# Exploring a minibinder's interface with TusB

Our target is the sulfurtransferase complex subunit TusB, from Methanomassiliicoccales: MRSKLFIMLKSPHEFTGYDLVRSMGEGAPSAALLFEDAVLFAANAKKGKEIGSVVKDVYVIKDDWEARGLPLAMPGFKIVDYSEAVDLIMERFEQTITV

Our starting design is this 63-residue minibinder: DRLEKFLSFAELFIEKYGLEVEKFEITSDNKVEIIAYAKDGSVRALFVATIEGDLEELIVEKN

Structure prediction before any mutation:
Amino acid sequence: MRSKLFIMLKSPHEFTGYDLVRSMGEGAPSAALLFEDAVLFAANAKKGKEIGSVVKDVYVIKDDWEARGLPLAMPGFKIVDYSEAVDLIMERFEQTITV
Amino acid sequence: DRLEKFLSFAELFIEKYGLEVEKFEITSDNKVEIIAYAKDGSVRALFVATIEGDLEELIVEKN
């Protein structure tokens, strides 16, 4: 199975793709990279734990995170800038897909 | 400003890995679509955002 980096865009309230992420990530290490309102998973411990349970690692786009000004509730989530996100996409994972 | 950030992200990706731009268009439904690829066929990427700069799709296929 190919390792996958899941691009997440929807807020925790709107996101319904947990089963899809679990199914597509089966058999290989997967991660989520949170853009836009999806960064709010990092500010909500309940929702953050839910997405953290279906992927190995969670990365949060720094620019989107800082624009919202919220305290970090998920200390295990990793804040990355755009240059680091490019490296994740190109060098750490075999596929990138938006969910 | 958000559109500029989207374009800068795509540009960083393209420049760092030496990709060629196959498509850079504003579509009929007012979205910015960028398709880029490596000449050796090792990478193909699709970036889609609204004209306001909200990312809608990022797909990268590697061979």
């Amino acid at each position: 199975m190919r390792s996958k980096l899941f691009i997440m865009l929807k807020s925790p309230h709107e996101f319904t793709g947990y089963d899809l992420v679990r199914s597509m990530g089966e058999g290989a290490p997967s991660a989520a990279l949170l853009f836009e309102d999806a960064v709010l998973f990092a500010a909500n411990a309940k929702k953050g734990k839910e997405i953290g349970s279906v992927v190995k690692d969670v990365y949060v786009i720094k620019d989107d995170w800082e624009a919202r000004g919220l305290p970090l509730a998920m200390p295990g989530f990793k804040i990355v800038d755009y240059s680091e996100a490019v490296d994740l996409i190109m060098e750490r994972f075999e596929q990138t897909i938006t969910v | 400003d958000r559109l500029e950030k989207f374009l800068s992200f795509a540009e960083l990706f393209i420049e760092k890995y030496g990709l060629e731009v196959e498509k850079f268009e504003i579509t009929s439904d007012n979205k910015v679509e960028i398709i880029a690829y490596a000449k050796d066929g090792s990478v193909r990427a699709l970036f889609v955002a609204t004209i306001e700069g909200d990312l809608e799709e990022l797909i990268v296929e590697k061979n």

Let's look at the site. A target helix presents Tyr82, Val86, Ile89 and Met90 to the binder's first helix, while a target strand carrying Thr96 and Thr98 runs alongside the binder's fourth strand. The target also brings acidic residues, including Glu36, Asp64, Asp87 and Glu91.

Every structure and binding outcome here is computed rather than measured. Each step makes one mutation in the current lead, the best design so far.

## Step 1: Gly53Tyr

We begin in a binder loop, where Gly53 grazes the target's Glu36. With tyrosine here, the variant is predicted to bind far more weakly than the starting design. No reliable pose emerges, so we have no contacts to interpret. Perhaps the loop needs glycine's flexibility.

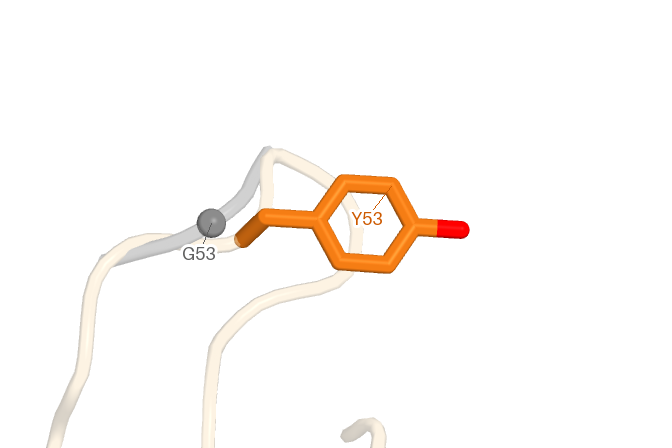
Gly53Tyr has no target residue near enough to draw; close-ups show old side chains in gray, new ones in orange and target residues in blue. Here and below, any dashes link polar atoms that lie close in one sampled model; the discussion ignores those that don't recur across predictions.

## Step 2: Leu55Ile

Leu55, on the binder's fourth strand, rests against the target's Leu9 and Phe35 and makes a backbone hydrogen bond to Glu36. With isoleucine, the predicted interaction suffers. Those contacts all persist, so they don't explain the loss.

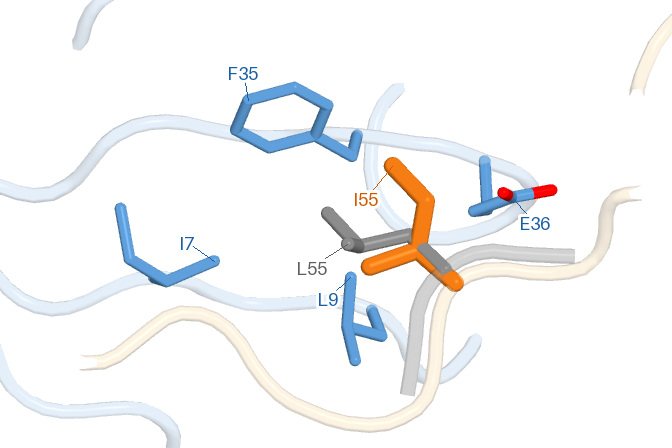
Leu55Ile is shown with target Ile7, Leu9, Phe35 and Glu36.

## Step 3: Leu55Lys

Now that same leucine, with its hydrophobic contacts, becomes lysine. Our model estimates that this boosts binding, and the variant becomes the current lead.

Lys55 itself has no lasting target contact. However, the binder's Asp54 no longer sits near the target's Glu36, and the binder's Lys5 trades its salt bridge with Asp63 for bridges to Glu36 and Asp64. The benefit probably comes from this rearrangement of charges.

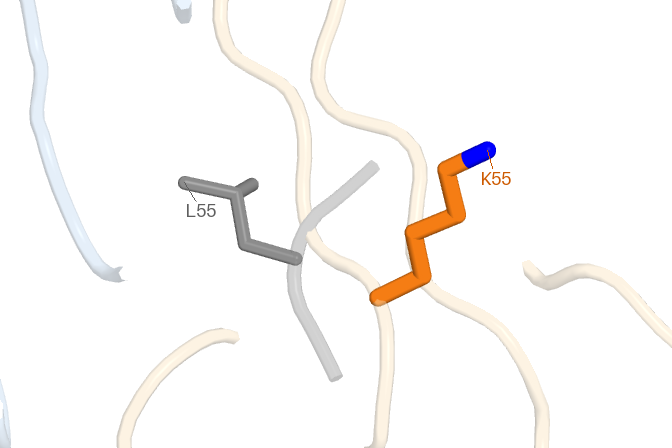
Leu55Lys is shown with the old binder laid onto the new pose and no target residue near enough to draw.

## Step 4: Leu12Ile

On the binder's first helix, Leu12 lies against the target's Tyr82 and Val86. In our computational screen, isoleucine here is predicted to weaken binding sharply. It retains only Tyr82, suggesting that a side chain branched nearer the backbone cannot span both partners.

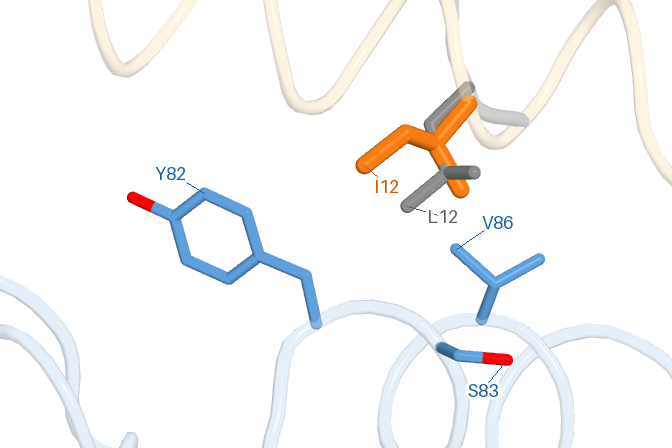
Leu12Ile appears beside target Tyr82, Ser83 and Val86.

## Step 5: Tyr17Met

The binder's Tyr17 touches the target's Val86, Met90 and Glu91, and hydrogen bonds to Asp87 and Glu91. If we substitute methionine, the design is expected to bind much less strongly. Methionine still meets Val86 and Met90, but it has no hydroxyl, and the missing hydrogen bonds are a likely cause.

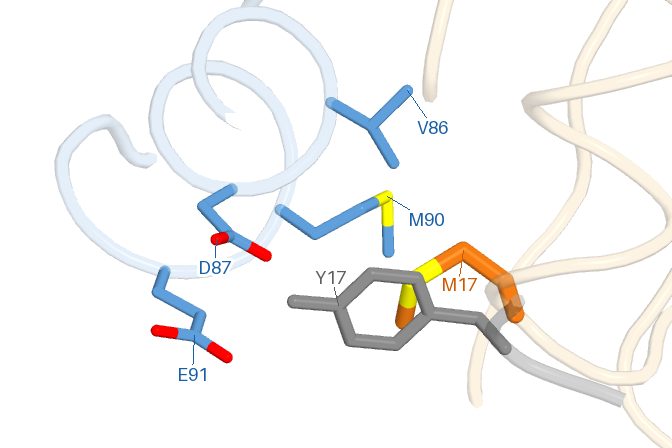
Tyr17Met appears with target Val86, Asp87, Met90 and Glu91.

## Step 6: Lys5Gln

Earlier in that helix, the binder's Lys5 forms salt bridges with the target's Glu36 and Asp64. The design carrying glutamine here falls far behind the current lead in predicted binding. Glutamine only brushes Asp64 and Tyr82. Although the binder's Arg2 gains bridges to the target's Glu36 and Asp37, these apparently cannot replace the lysine's.

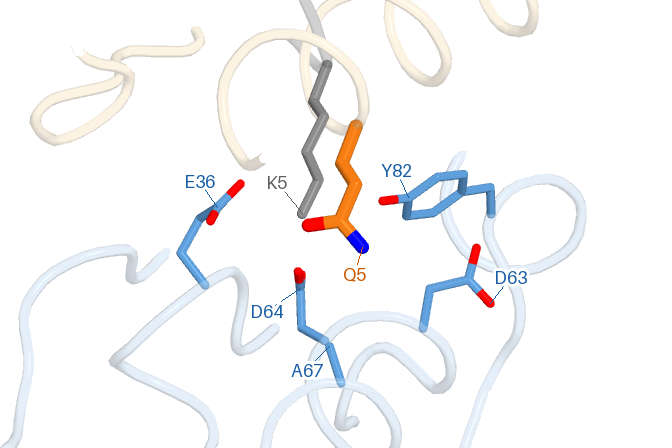
Lys5Gln is drawn with target Glu36, Asp63, Asp64, Ala67 and Tyr82.

## Step 7: Asp54Ile

The binder's loop residue Asp54 has no steady partner on the target. So, isoleucine here versus the current lead: the variant is predicted to bind far more weakly. Isoleucine finds no partner either, and the contacts leave this result unexplained.

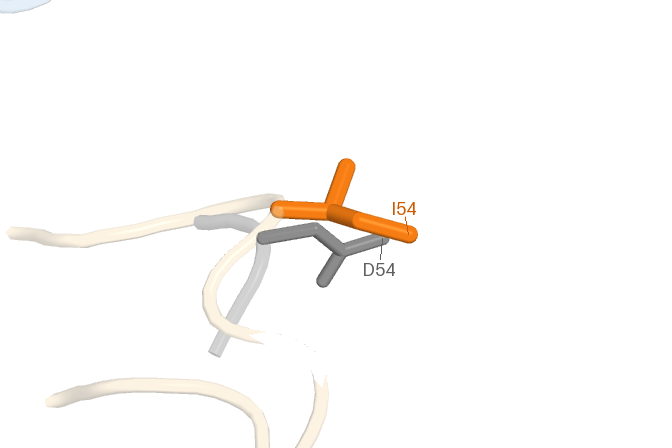
Asp54Ile is shown with no target residue close enough to draw.

## Step 8: Glu57Lys

On the binder's fourth strand, Glu57 leans on the target's Thr98. When it becomes lysine, the modelled interaction suffers badly.

Lysine scarcely reaches Thr98. The binder's Leu58 and Val60 lose their backbone pairing with Thr98 and Thr96, and its Glu61 loses a salt bridge to the target's Arg2. Reversing the charge may unsettle this strand.

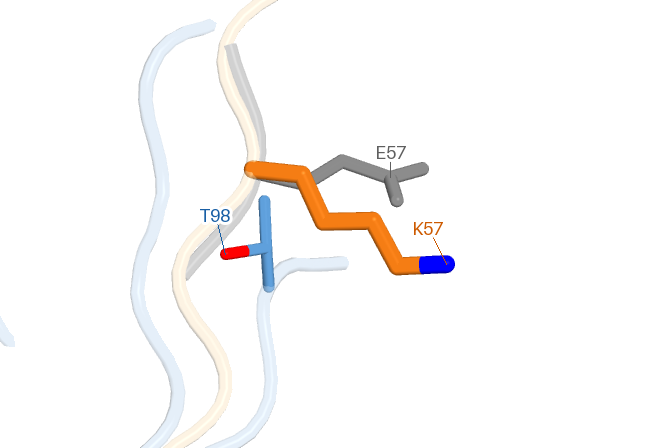
Glu57Lys appears beside target Thr98.

## Step 9: Glu57Arg

What about arginine in place of that glutamate next to Thr98? Our model estimates that it greatly diminishes binding. Yet the Thr98 contact and strand pairing survive, and only the touch between binder Arg2 and target Glu36 goes. Broken pairing therefore cannot explain both variants. The charge reversal they share may matter, though the contacts don't show how.

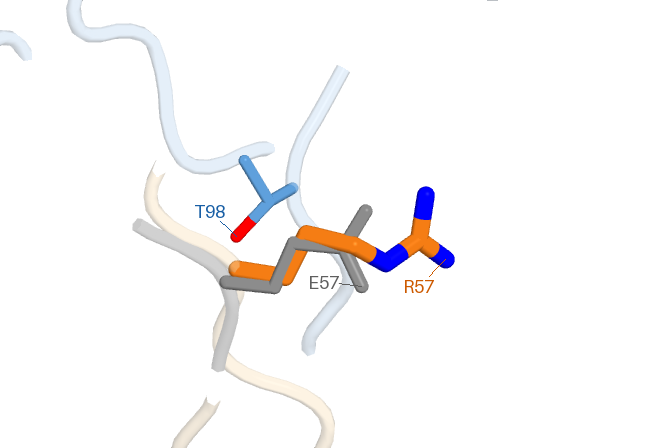
Glu57Arg appears beside target Thr98.

## Step 10: Lys5Ser

We return to the binder's Lys5, which bridges the target's Glu36 and Asp64, and try serine. The prediction is a large drop in binding. Serine just skims the target's Tyr82, and binder Leu58 loses its pairing with Thr98. As with glutamine, removing the positive charge seems costly.

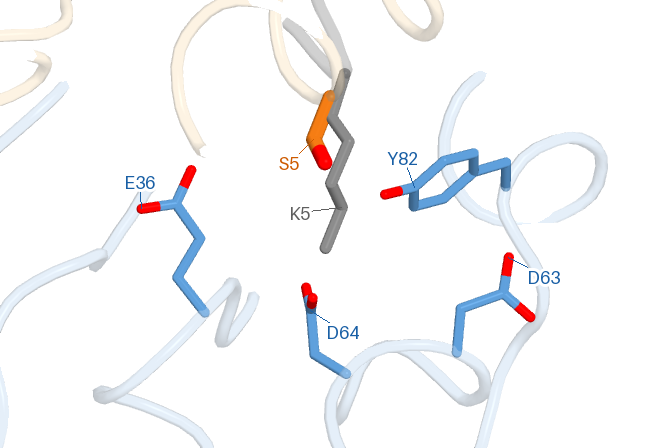
Lys5Ser is drawn with target Glu36, Asp63, Asp64 and Tyr82.

## Step 11: Glu56Arg

Glu56, on the binder's fourth strand, sits against the target's Leu9. If we make it arginine, the design is expected to bind more strongly, so we carry this mutation forward alongside Leu55Lys.

Arginine keeps the Leu9 contact and forms a salt bridge with Glu36, while the binder's Lys5 gives up its own bridge to that residue. A long, positive side chain plausibly suits this acidic neighborhood better than another acid.

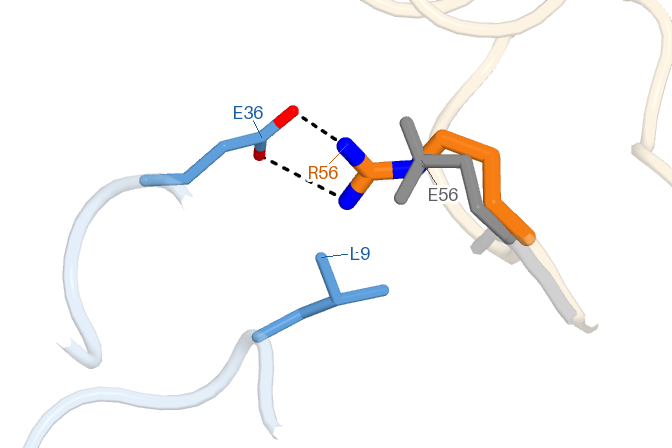
Glu56Arg is shown with target Leu9 and Glu36.

## Step 12: Lys55Leu

The binder's Lys55 still lacks a stable target contact. With leucine restored, the design underperforms the current lead in predicted binding.

Leucine regains the target's Leu9, Phe35 and Glu36, but binder Asp54 again approaches the like-charged Glu36, and binder Lys5 switches from Asp64 to Asp63. This mirrors step 3 and suggests that the extra packing comes at too high an electrostatic price.

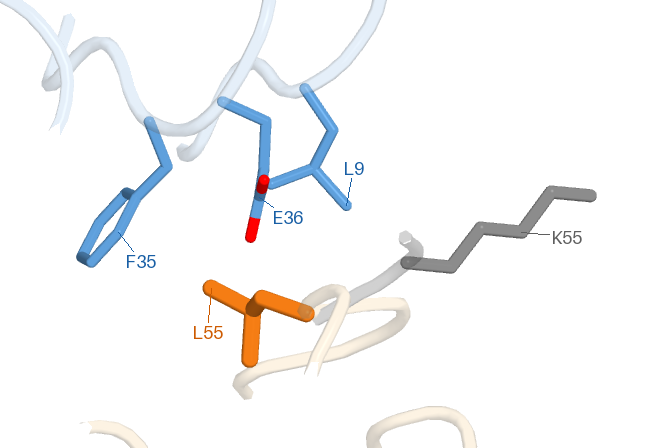
Lys55Leu is shown with target Leu9, Phe35 and Glu36, with the old binder laid onto the new pose.

## Step 13: Val60Ile

The binder's Val60 nestles against the target's Ile89 and Thr96 and pairs with the Thr96 backbone. Set the isoleucine variant against the current lead, and its predicted binding is far weaker. Only Ile89 remains in contact, and binder Lys5 loses its bridge to Asp64. One extra carbon may be enough to shift the binder's seating.

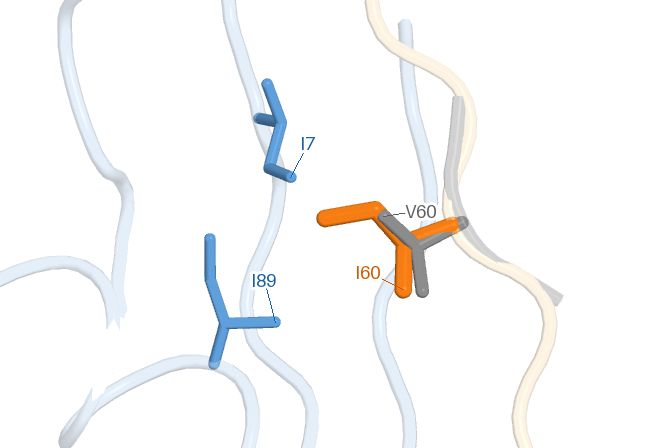
Val60Ile is shown with target Ile7 and Ile89, with the old binder laid onto the new pose.

## Step 14: Lys5His

The binder's Lys5 now bridges only the target's Asp64. With histidine, the computed interaction suffers heavily. Histidine, shorter and mostly uncharged at neutral pH, holds no steady contact. Like glutamine and serine, it points to a need for positive charge with enough reach.

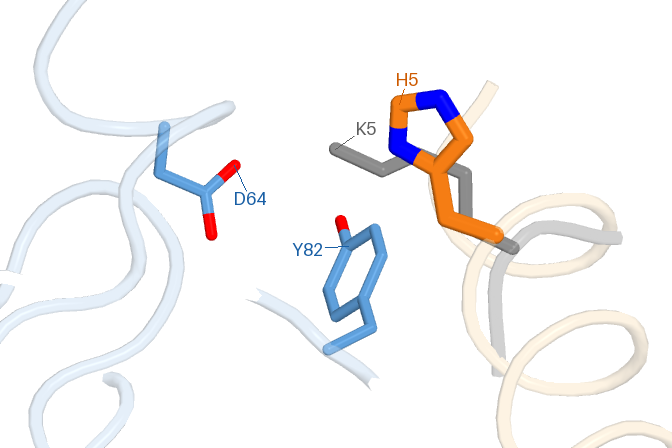
Lys5His appears with target Asp64 and Tyr82.

## Step 15: Glu61Asp

Near the end of the binder's fourth strand, Glu61 forms a salt bridge with the target's Arg2 and a hydrogen bond with Gln95. Shorten it to aspartate, and the predicted interaction is essentially unaffected. Both bonds survive, so either acid seems adequate. The current lead keeps glutamate.

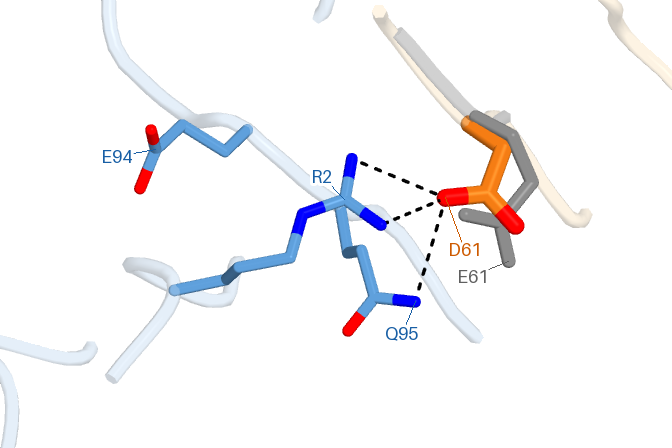
Glu61Asp is drawn with target Arg2, Glu94 and Gln95.

## Step 16: Phe13Ile

Phe13, on the binder's first helix, covers the target's Val86, Ile89 and Met90. Our model estimates that isoleucine leaves binding about the same, so the current lead stands.

Isoleucine loses Ile89. Meanwhile, binder Leu19 reaches Met90, and binder Lys62 gains backbone pairing with the target's Glu94 but loses its hydrogen bond to Ile89. The gains and losses may cancel.

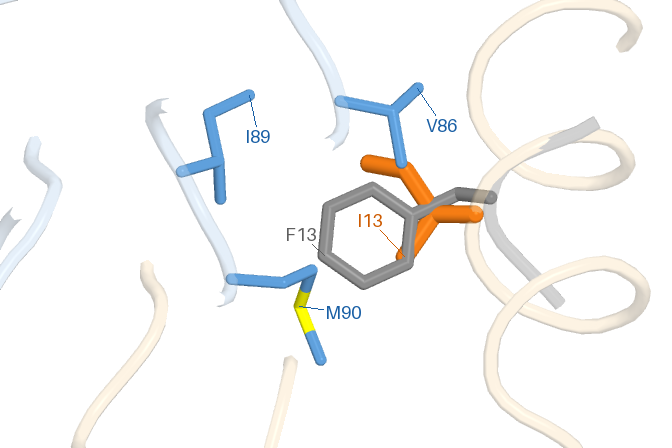
Phe13Ile appears with target Val86, Ile89 and Met90.

## Step 17: Phe13Leu

Now leucine replaces the same phenylalanine over Val86, Ile89 and Met90. This mutation is predicted to strengthen binding, and we keep it.

Leucine holds all those partners, and the new Leu19 and Lys62 contacts appear again. Removing the ring probably lets nearby residues settle against the target, with leucine also preserving the reach to Ile89 that isoleucine lacks.

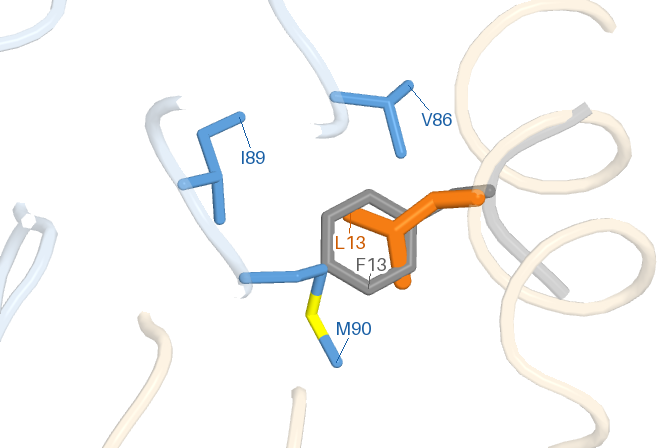
Phe13Leu appears with target Val86, Ile89 and Met90.

## Leu55Lys, Glu56Arg and Phe13Leu together

The best design overall carries these three mutations. Its predicted binding is far better than the starting design's, and its interface is modelled with confidence.

Here is its sequence: DRLEKFLSFAELLIEKYGLEVEKFEITSDNKVEIIAYAKDGSVRALFVATIEGDKRELIVEKN

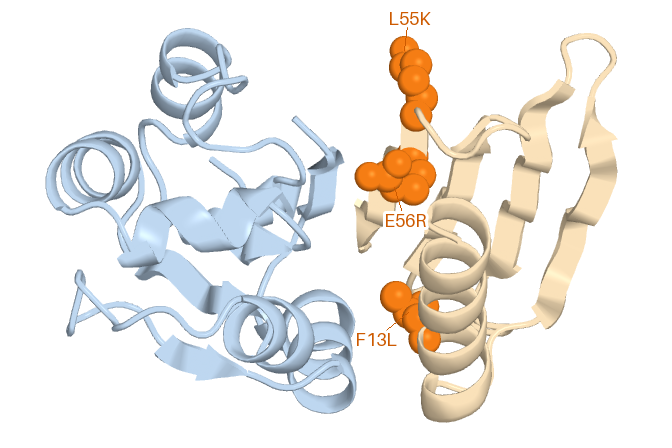
The final complex shows the target in pale blue and the binder in pale orange, with the side chains changed by Phe13Leu, Leu55Lys and Glu56Arg as orange spheres.

So what does TusB want? The predictions favor hydrophobic cover for its helix around Val86, Ile89 and Met90. On the binder, leucine does best among the residues tried at 12 and 13, supported by the untested Phe9, Leu19 and Val43.

Around that patch, they favor partners for the target's acids: binder Lys5 for Asp64, Arg56 for Glu36, and the Tyr17 hydroxyl for Asp87 and Glu91. Along the fourth strand, they favor backbone pairing through Leu58 and a compact Val60, with either acid at 61 facing the target's Arg2.

They argue against a neutral residue at binder position 5, a positive one at 57, and the bulky hydrophobic replacements tried at 53 and 54. And at 55 they prefer lysine to leucine or isoleucine, a reminder to judge a contact by what it does to the whole interface.